# Tuning a minibinder against a tetratricopeptide repeat protein

The target is a tetratricopeptide repeat protein from Actinomycetes, possibly a single domain of it.

Target sequence: MSSSVLEVVVTDNDPTVDRAAVRAVEELALATAVRRADWLSQGYCHLALGLACRELGDHKRARQQLAEGAYILRALGVDTAVPVS

Starting binder, 70 residues: MIMYFARAMVLLYRMFKGHVSPREARREFEEIIREAREWLESIPPERRPPADDSLFNALIDLYREVFESQ

Predicted starting complex, target first:
């Protein structure tokens, strides 16, 4: 039985966030959105991930996810400014 | 609807961390879905944003991916 504790010792010391767990959630959520082949869902999925990361304290990932979501929605979203009367 | 999706993602993080058991996480996720559905149904169909319908369906797909393994 090998000890994986030694490998963890060399990682950064951010005690508030488990980056592996964040990555697992990101991969699951984006995979489901991608399978839907729905660009709007992907954009909003990134925004939701950004909000989740911010709540979890992963502020770098939060900014990256919010930026990606905004980029996607901007590429689609010349249409989202005042979509109703 | 984004807030319900974000809540589900935070819940999955806690489950992967071992802070919430898979059984409890499933129950809480189902409650998030129930709340999201009630919220969406409170909006008249002609006023429902298409994005919110899509995101609700994505929430259901995420639930199935995590808890139904098919």
């Amino acid at each position: 039985m090998s000890s994986s504790v030694l490998e963890v010792v060399v990682t950064d010391n951010d005690p508030t966030v488990d980056r592996a767990a964040v990555r697992a959630v990101e991969e699951l959520a984006l995979a489901t959105a991608v399978r839907r082949a729905d660009w709007l869902s992907q954009g909003y999925c990134h925004l939701a991930l950004g909000l989740a990361c911010r709540e979890l304290g992963d502020h770098k990932r939060a900014r990256q996810q919010l930026a990606e979501g905004a980029y996607i929605l901007r590429a689609l979203g010349v249409d989202t400014a005042v979509p109703v009367s | 609807m984004i807030m319900y999706f974000a809540r589900a993602m935070v819940l999955l993080y806690r489950m992967f961390k071992g802070h919430v058991s898979p059984r409890e996480a499933r129950r809480e996720f189902e409650e998030i879905i129930r709340e999201a559905r009630e919220w969406l149904e409170s909006i008249p169909p002609e006023r429902r944003p298409p994005a919110d319908d899509s995101l609700f369906n994505a929430l259901i797909d995420l639930y199935r991916e995590v808890f139904e393994s098919q």

The site is mostly helical. Its nonpolar residues include the target's Ala21, Val25, Leu28, Tyr44, Ala48, Leu49, Ala52 and Leu56, and its charged ones include Asp18, Arg35, Arg36 and Asp38. The binder faces it with its first and third helices.

Every structure and outcome here is a computer prediction, not a laboratory measurement. Each mutant is made from the running best and compared with it, beginning with the starting binder. Substitutions always refer to the binder.

## Mutant 1: Val10His and Lys17Arg

In the first helix, Val10 rests against the target's Ala52, Glu55 and Leu56, while Lys17 touches target Ala21 and forms a salt bridge with target Asp18. What do histidine and arginine do here?

Result: Predicted binding is sharply reduced, and no reliable pose emerges. Arginine keeps the charge, so the bulkier, more polar histidine is a plausible cause, though the two are not separated.

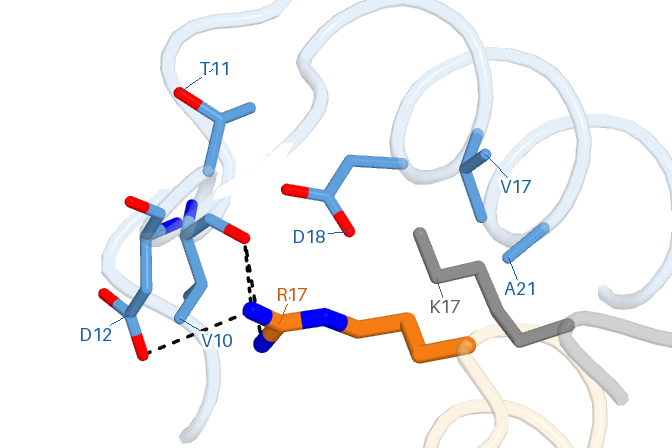
Lys17Arg near target Asp18 and Ala21, with the old side chain gray, the new one orange and target residues blue. Each close-up shows one of several predicted models, with close polar atoms joined by dashes; the text follows the consensus of the predictions, so the two can differ.

## Mutant 2: Phe5Arg, Met9Val and Leu62Met

Phe5 lies on the target's Cys45 and Ala48, Met9 on its Val25, Ala48, Leu49 and Ala52, and Leu62 on its Leu28. How does the binder fare with all three replaced?

Result: The predicted effect is strongly negative, and the binder's placement is uncertain. Arginine brings charge to a nonpolar patch and valine lacks methionine's reach, so either could be responsible.

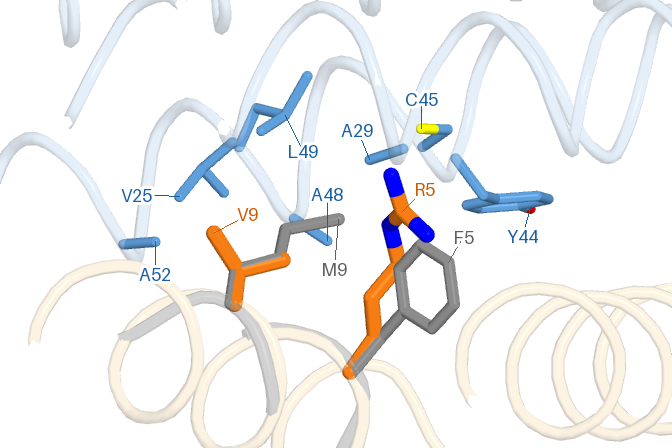
Met9Val and Phe5Arg, laid onto the earlier design's pose, near target Val25, Cys45, Ala48 and Leu49.

## Mutant 3: Met9Tyr and Val10Trp

These neighbors together cover the target from Val25 across to Leu56. What happens when both become aromatic?

Result: The pair is predicted to impair binding severely, leaving no trustworthy pose. Large, rigid rings may hold the helix too far from the target.

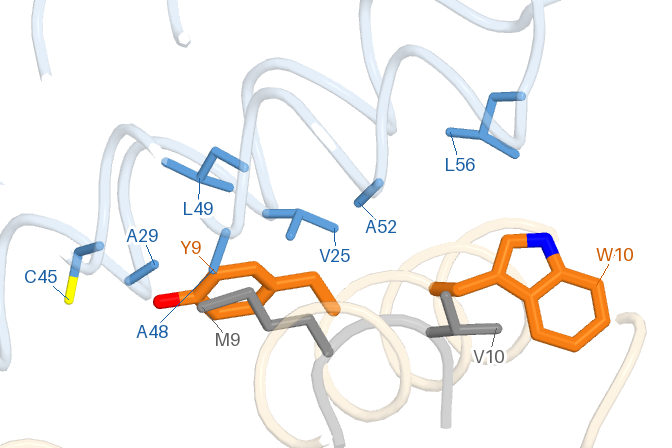
Met9Tyr and Val10Trp near target Val25, Leu49, Ala52 and Leu56.

## Mutant 4: Asp53Val and Ala58Leu

In the third helix, Asp53 has no lasting target contact, and Ala58 only grazes the target's Thr32 and Arg36. What comes of larger nonpolar groups at these positions?

Result: Predicted binding is improved, and this becomes the running best. Leu58 nestles against target Thr32, Ala33, Arg36 and Cys45, probably filling space that alanine left empty. Val53 stays off the target, though an indirect contribution is possible. The first helix also adjusts: Ile2 trades target Tyr44 for Leu51, and Ala6 and Met9 loosen from target Ala48.

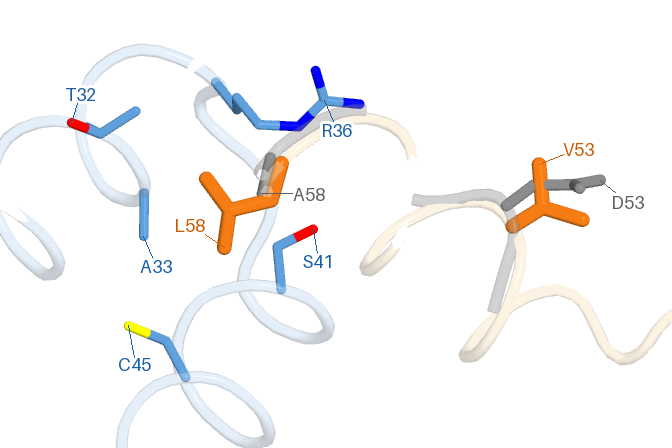
Ala58Leu and Asp53Val, with target Thr32, Ala33, Arg36 and Cys45.

## Mutant 5: Asp52Asn and Leu58Tyr

Asp52 makes no steady contact, while Leu58 occupies the hollow by the target's Thr32, Ala33, Arg36 and Cys45. How do asparagine and tyrosine compare?

Result: The predicted effect is negative. Tyr58 keeps those partners, adds target Ser41 and hydrogen-bonds to the backbone of target Ala29, while Met9 shifts from target Ala52 to Ala48. The added contacts do not explain the decline. The ring may fit less comfortably, or losing the charge at position 52 may matter.

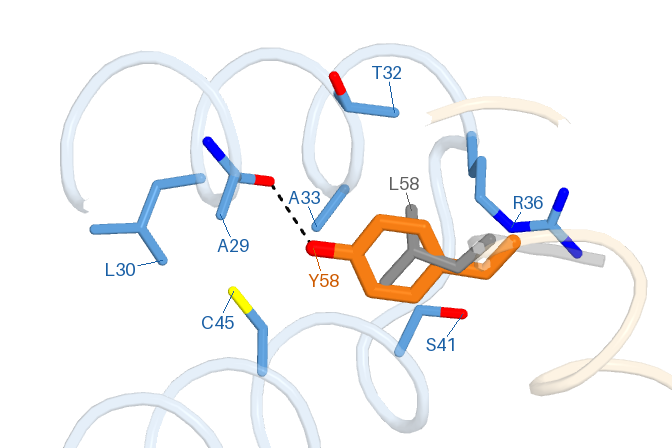
Leu58Tyr among target Ala29, Thr32, Ala33, Arg36, Ser41 and Cys45.

## Mutant 6: Tyr13Ile and Lys17Arg

Tyr13 lies against the target's Asp18, Ala21, Val22 and Leu56 and hydrogen-bonds to the Asp18 backbone. Lys17 now simply touches that aspartate. What follows from changing both?

Result: Predicted binding is greatly reduced, with no dependable pose. Isoleucine has neither the ring nor the hydroxyl, a likely cost, although Arg17 may share responsibility.

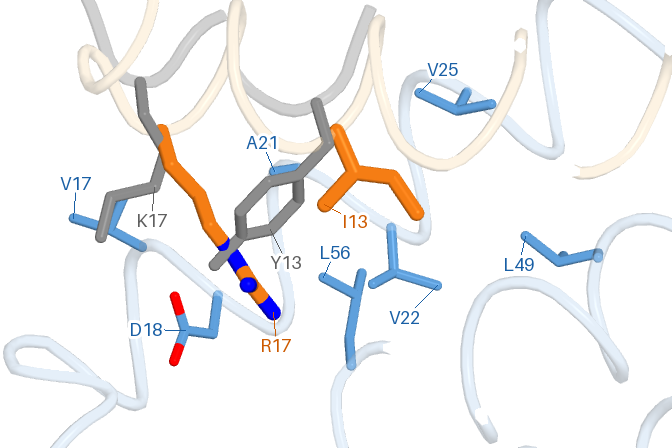
Tyr13Ile and Lys17Arg near target Asp18, Ala21, Val22 and Leu56.

## Mutant 7: Ala6Thr, Lys17Met and Ser54Ala

Ala6 skims the target's Ala48, Leu51 and Ala52, Lys17 touches its Asp18, and Ser54 hydrogen-bonds to its Asp38. What is the net effect of these three substitutions?

Result: They are predicted to impair binding heavily. Thr6 meets target Leu51 and Ala52, and Met17 meets target Asp18 and Ala21, but Ala54 cannot make the hydrogen bond. Met9 also loses target Ala52, and Tyr13 its packing against target Asp18. The missing hydroxyl at 54 or crowding at 6 could account for the drop.

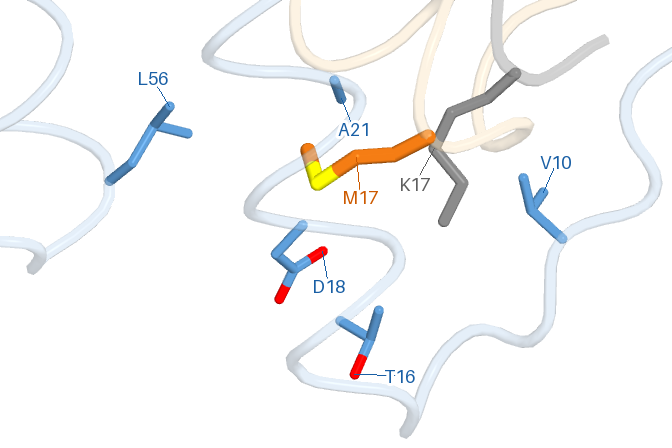
Lys17Met near target Asp18 and Ala21.

## Mutant 8: Lys17Ala and Leu55Met

Lys17 sits beside the target's Asp18, and Leu55 leans on its Tyr44. How does a shorter side chain at 17 combine with a more flexible one at 55?

Result: The predicted effect is positive, and both substitutions join the running best. Each keeps its partner, and Phe16 gains contact with target Ala21. Alanine may let the helix settle closer, or methionine may mold better to the tyrosine ring.

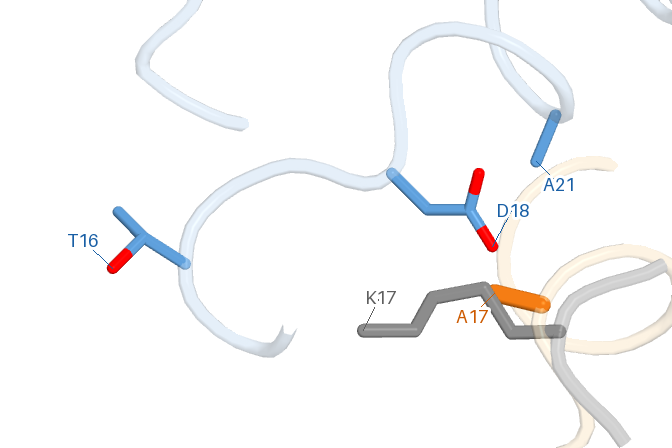
Lys17Ala near target Asp18 and Ala21.

## Mutant 9: Asp61Ser and Glu65Asp

Asp61 forms a salt bridge with the target's Arg36, and Glu65 with its Arg35. What if the first becomes neutral and the second shorter?

Result: Predicted binding is reduced. Ser61 offers target Arg36 only a hydrogen bond, while Asp65 keeps its salt bridge and adds a hydrogen bond to target Thr32. Losing a negative charge beside the arginines is the likelier cause.

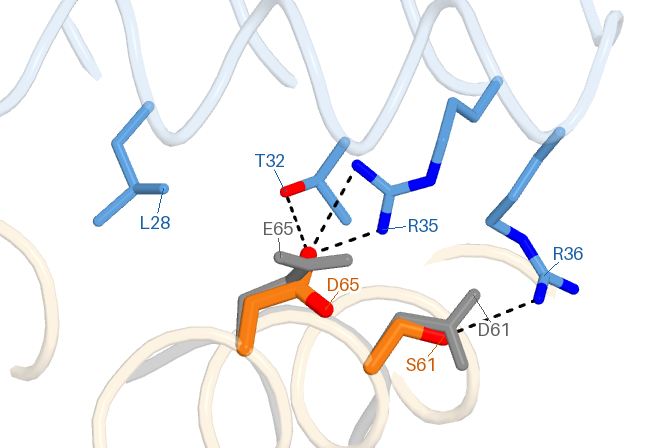
Glu65Asp and Asp61Ser facing target Thr32, Arg35 and Arg36.

## Mutant 10: Ile2Gln and Leu62Glu

Ile2 touches the target's Leu47, Ala48 and Leu51, and Leu62 covers its Leu28. How do polar side chains fare there?

Result: The predicted effect is strongly negative, and the pose is unresolved. Both substitutions put water-loving groups against hydrocarbon, which probably makes these surfaces costly to bury.

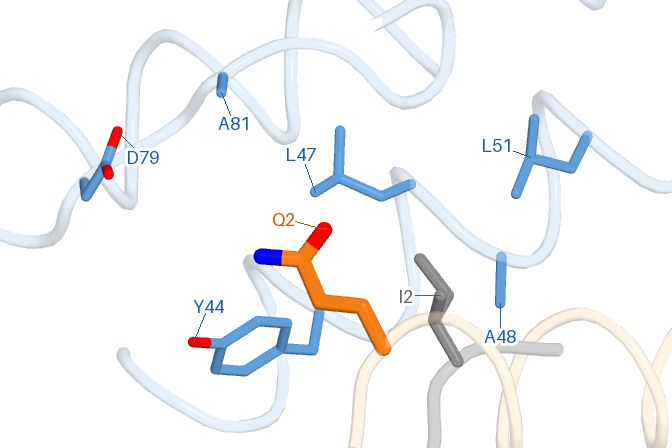
Ile2Gln near target Leu47, Ala48 and Leu51.

## Mutant 11: Tyr13Leu and Met55Phe

Tyr13 bridges the target's Asp18 backbone and the patch around its Val22 and Leu56, while Met55 rests on its Tyr44. What happens when position 13 gives up a ring and position 55 gains one?

Result: Predicted binding is steeply reduced, and the binder cannot be placed with confidence. As with isoleucine at 13, the tyrosine's shape and hydrogen bond may be missed, though Phe55 could also contribute.

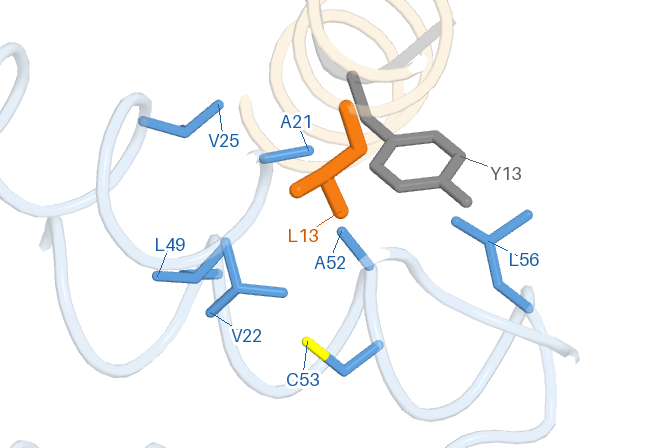
Tyr13Leu near target Ala21, Val22 and Leu56.

## Mutant 12: Met9Phe, Leu12Phe and Glu65Phe

Met9 contacts the target's Val25 and Leu49, Leu12 its Val25, and Glu65 pairs with its Arg35. What do three phenylalanines bring?

Result: They are predicted to impair binding greatly. Phe9 adds target Ala29 and Ala48, while Phe12 and Phe65 both turn to target Leu28. The salt bridge is gone, and the rings may crowd the interface despite the added contacts.

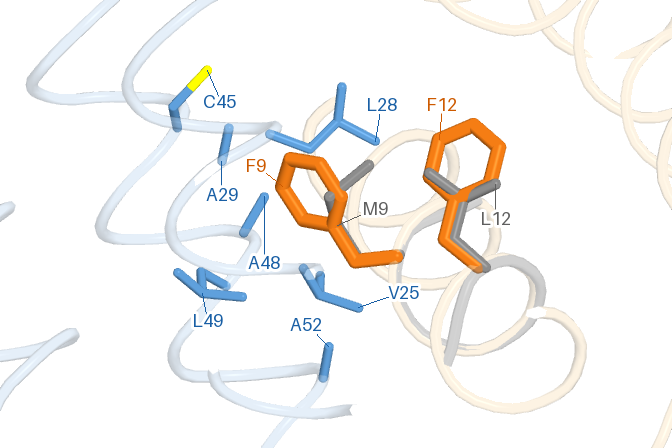
Met9Phe and Leu12Phe near target Val25, Leu28, Ala29, Ala48 and Leu49.

## Mutant 13: Ala6Gln and Ala17Leu

Ala6 lightly brushes the target's Ala48, Leu51 and Ala52, and Ala17 touches its Asp18. What does lengthening both do?

Result: The predicted effect is severely negative, with no convincing pose. Both alanines may sit where the chains approach too closely for larger groups to fit well.

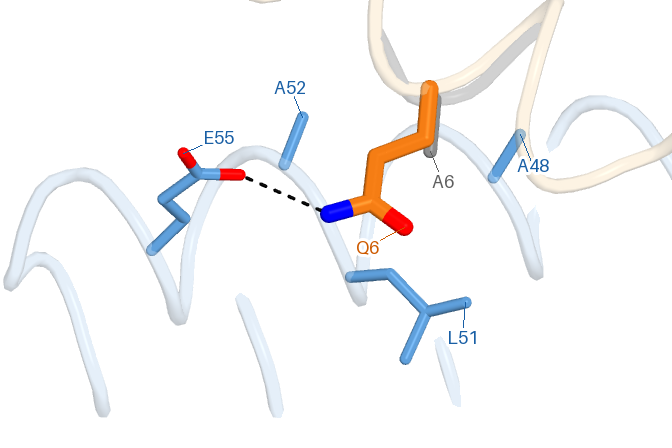
Ala6Gln near target Ala48, Leu51 and Ala52.

## Mutant 14: Phe5Leu, Ile43Tyr and Asn57Asp

Phe5 lies on the target's Cys45 and Ala48, Ile43 is in a loop without steady target contact, and Asn57 just reaches target Arg36. How does this combination fare?

Result: Predicted binding is improved, and all three enter the running best. Asp57 forms a salt bridge with target Arg36, a plausible source of the gain. Leu5 keeps only target Ala48, which Met9 now regains, so the smaller side chain may help too. Tyr43 stays clear of the target.

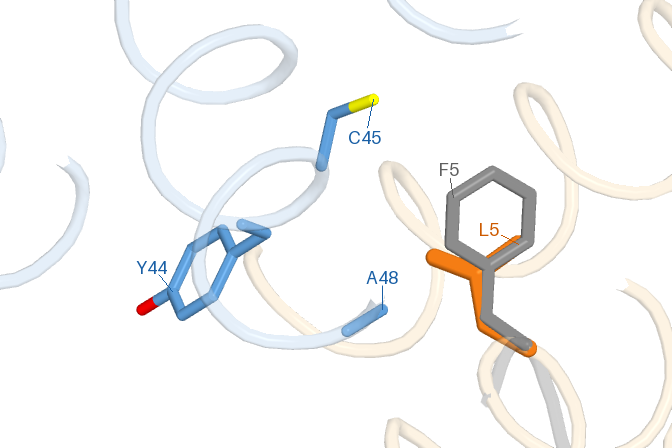
Phe5Leu near target Tyr44, Cys45 and Ala48.

## Mutant 15: Val10Ile and Leu11Val

Val10 contacts the target's Ala52, Glu55 and Leu56, whereas Leu11 has no regular partner on the target. What does adding a carbon to one and removing one from the other do?

Result: Predicted binding is essentially unchanged, so the running best stands. Ile10 keeps valine's partners, probably because it is similarly branched and nonpolar, and Val11 remains out of contact.

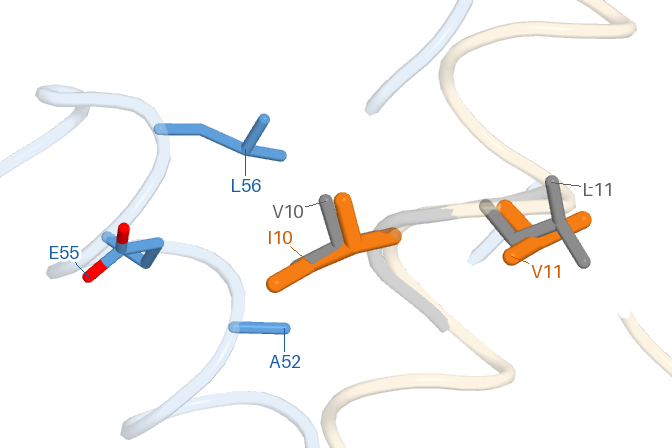
Val10Ile and Leu11Val, with target Ala52, Glu55 and Leu56.

## Mutant 16: Val10Ile and Phe29Tyr

Val10 again starts against the target's Ala52, Glu55 and Leu56, and Phe29, in the second helix, is off the interface. What does this pairing do?

Result: The predicted effect is about neutral, and neither substitution is kept. Ile10 holds the same contacts, Tyr29 makes no steady ones, and Asp57 lies more snugly against target Arg36. Valine and isoleucine appear interchangeable here.

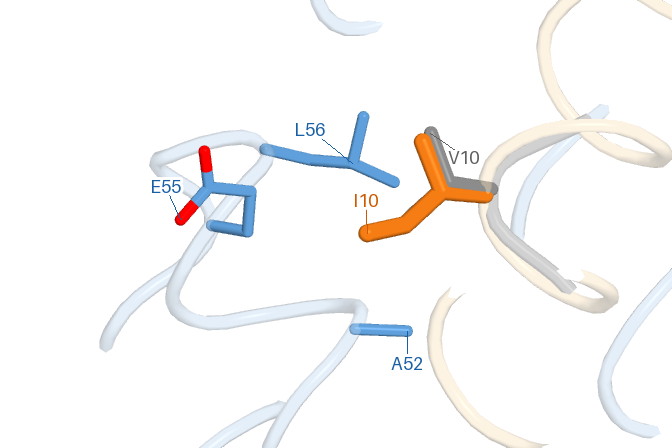
Val10Ile beside target Ala52, Glu55 and Leu56.

## Mutant 17: Leu11Val, Arg14Lys and Trp39Phe

Leu11 and Arg14 in the first helix and Trp39 in the second have no lasting target contact. What comes of swapping each for a smaller relative?

Result: Predicted binding is practically unchanged, and the running best stays. The new residues also remain off the target, which probably explains the indifference.

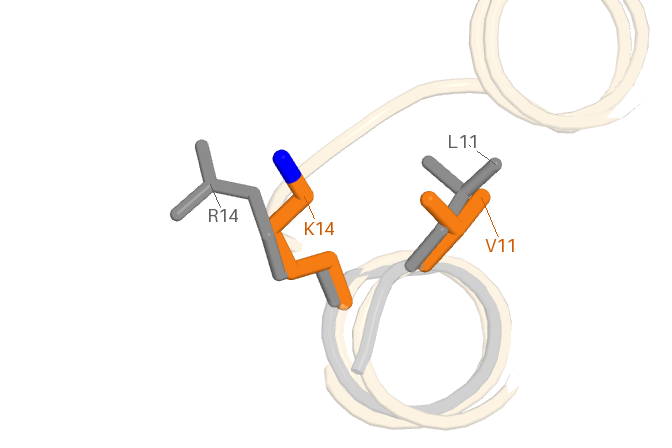
Leu11Val and Arg14Lys, with no target residue near enough to be drawn.

## The best design

Mutant 14 is the best overall, carrying Phe5Leu, Lys17Ala, Ile43Tyr, Asp53Val, Leu55Met, Asn57Asp and Ala58Leu. Its predicted binding is greatly improved over the start, and its interface is modelled with confidence.

Final sequence: MIMYLARAMVLLYRMFAGHVSPREARREFEEIIREAREWLESYPPERRPPADVSMFDLLIDLYREVFESQ

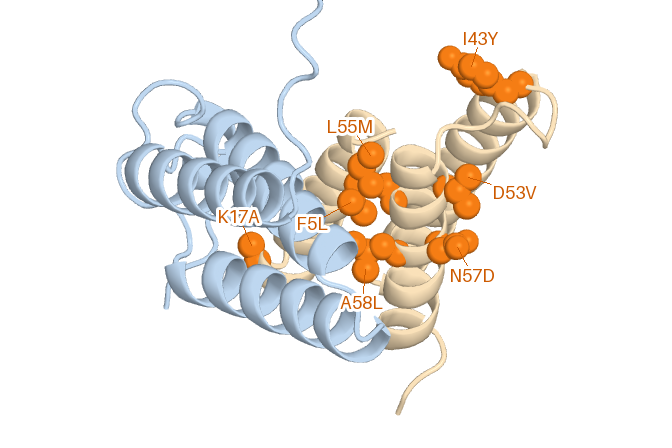
The whole final complex, with the target pale blue, the binder pale orange and side chains that differ from the start as orange spheres.

## What this target wants from a binder

Because substitutions came in groups, preferences at single positions are inferences.

On the binder's first helix, the predictions favor moderately sized nonpolar side chains: Ile2, Leu5, Met9 and valine or isoleucine at 10, covering the target's Val25 and its helix from Leu47 to Leu56. Tyr13 supplies a ring and a hydrogen bond to the target's Asp18 backbone, and Phe16 covers target Ala21, Ala24, Val25 and Leu28. Alanine suits positions 6 and 17.

On the third helix, they favor leucine at 58 in the hollow by target Thr32 and Cys45, Met55 on target Tyr44, and Leu62 on target Leu28. Ser54 hydrogen-bonds to target Asp38 and Ser41, and acidic residues at 57, 61 and 65 pair with target Arg36 and Arg35.

The predictions disfavor mutants with polar or charged groups at 2, 5 or 62, aromatic rings at 9, 10 or 58, larger residues at 6, or an aliphatic replacement for Tyr13. The same goes for those that remove the hydroxyl at 54 or the charge at 61 or 65.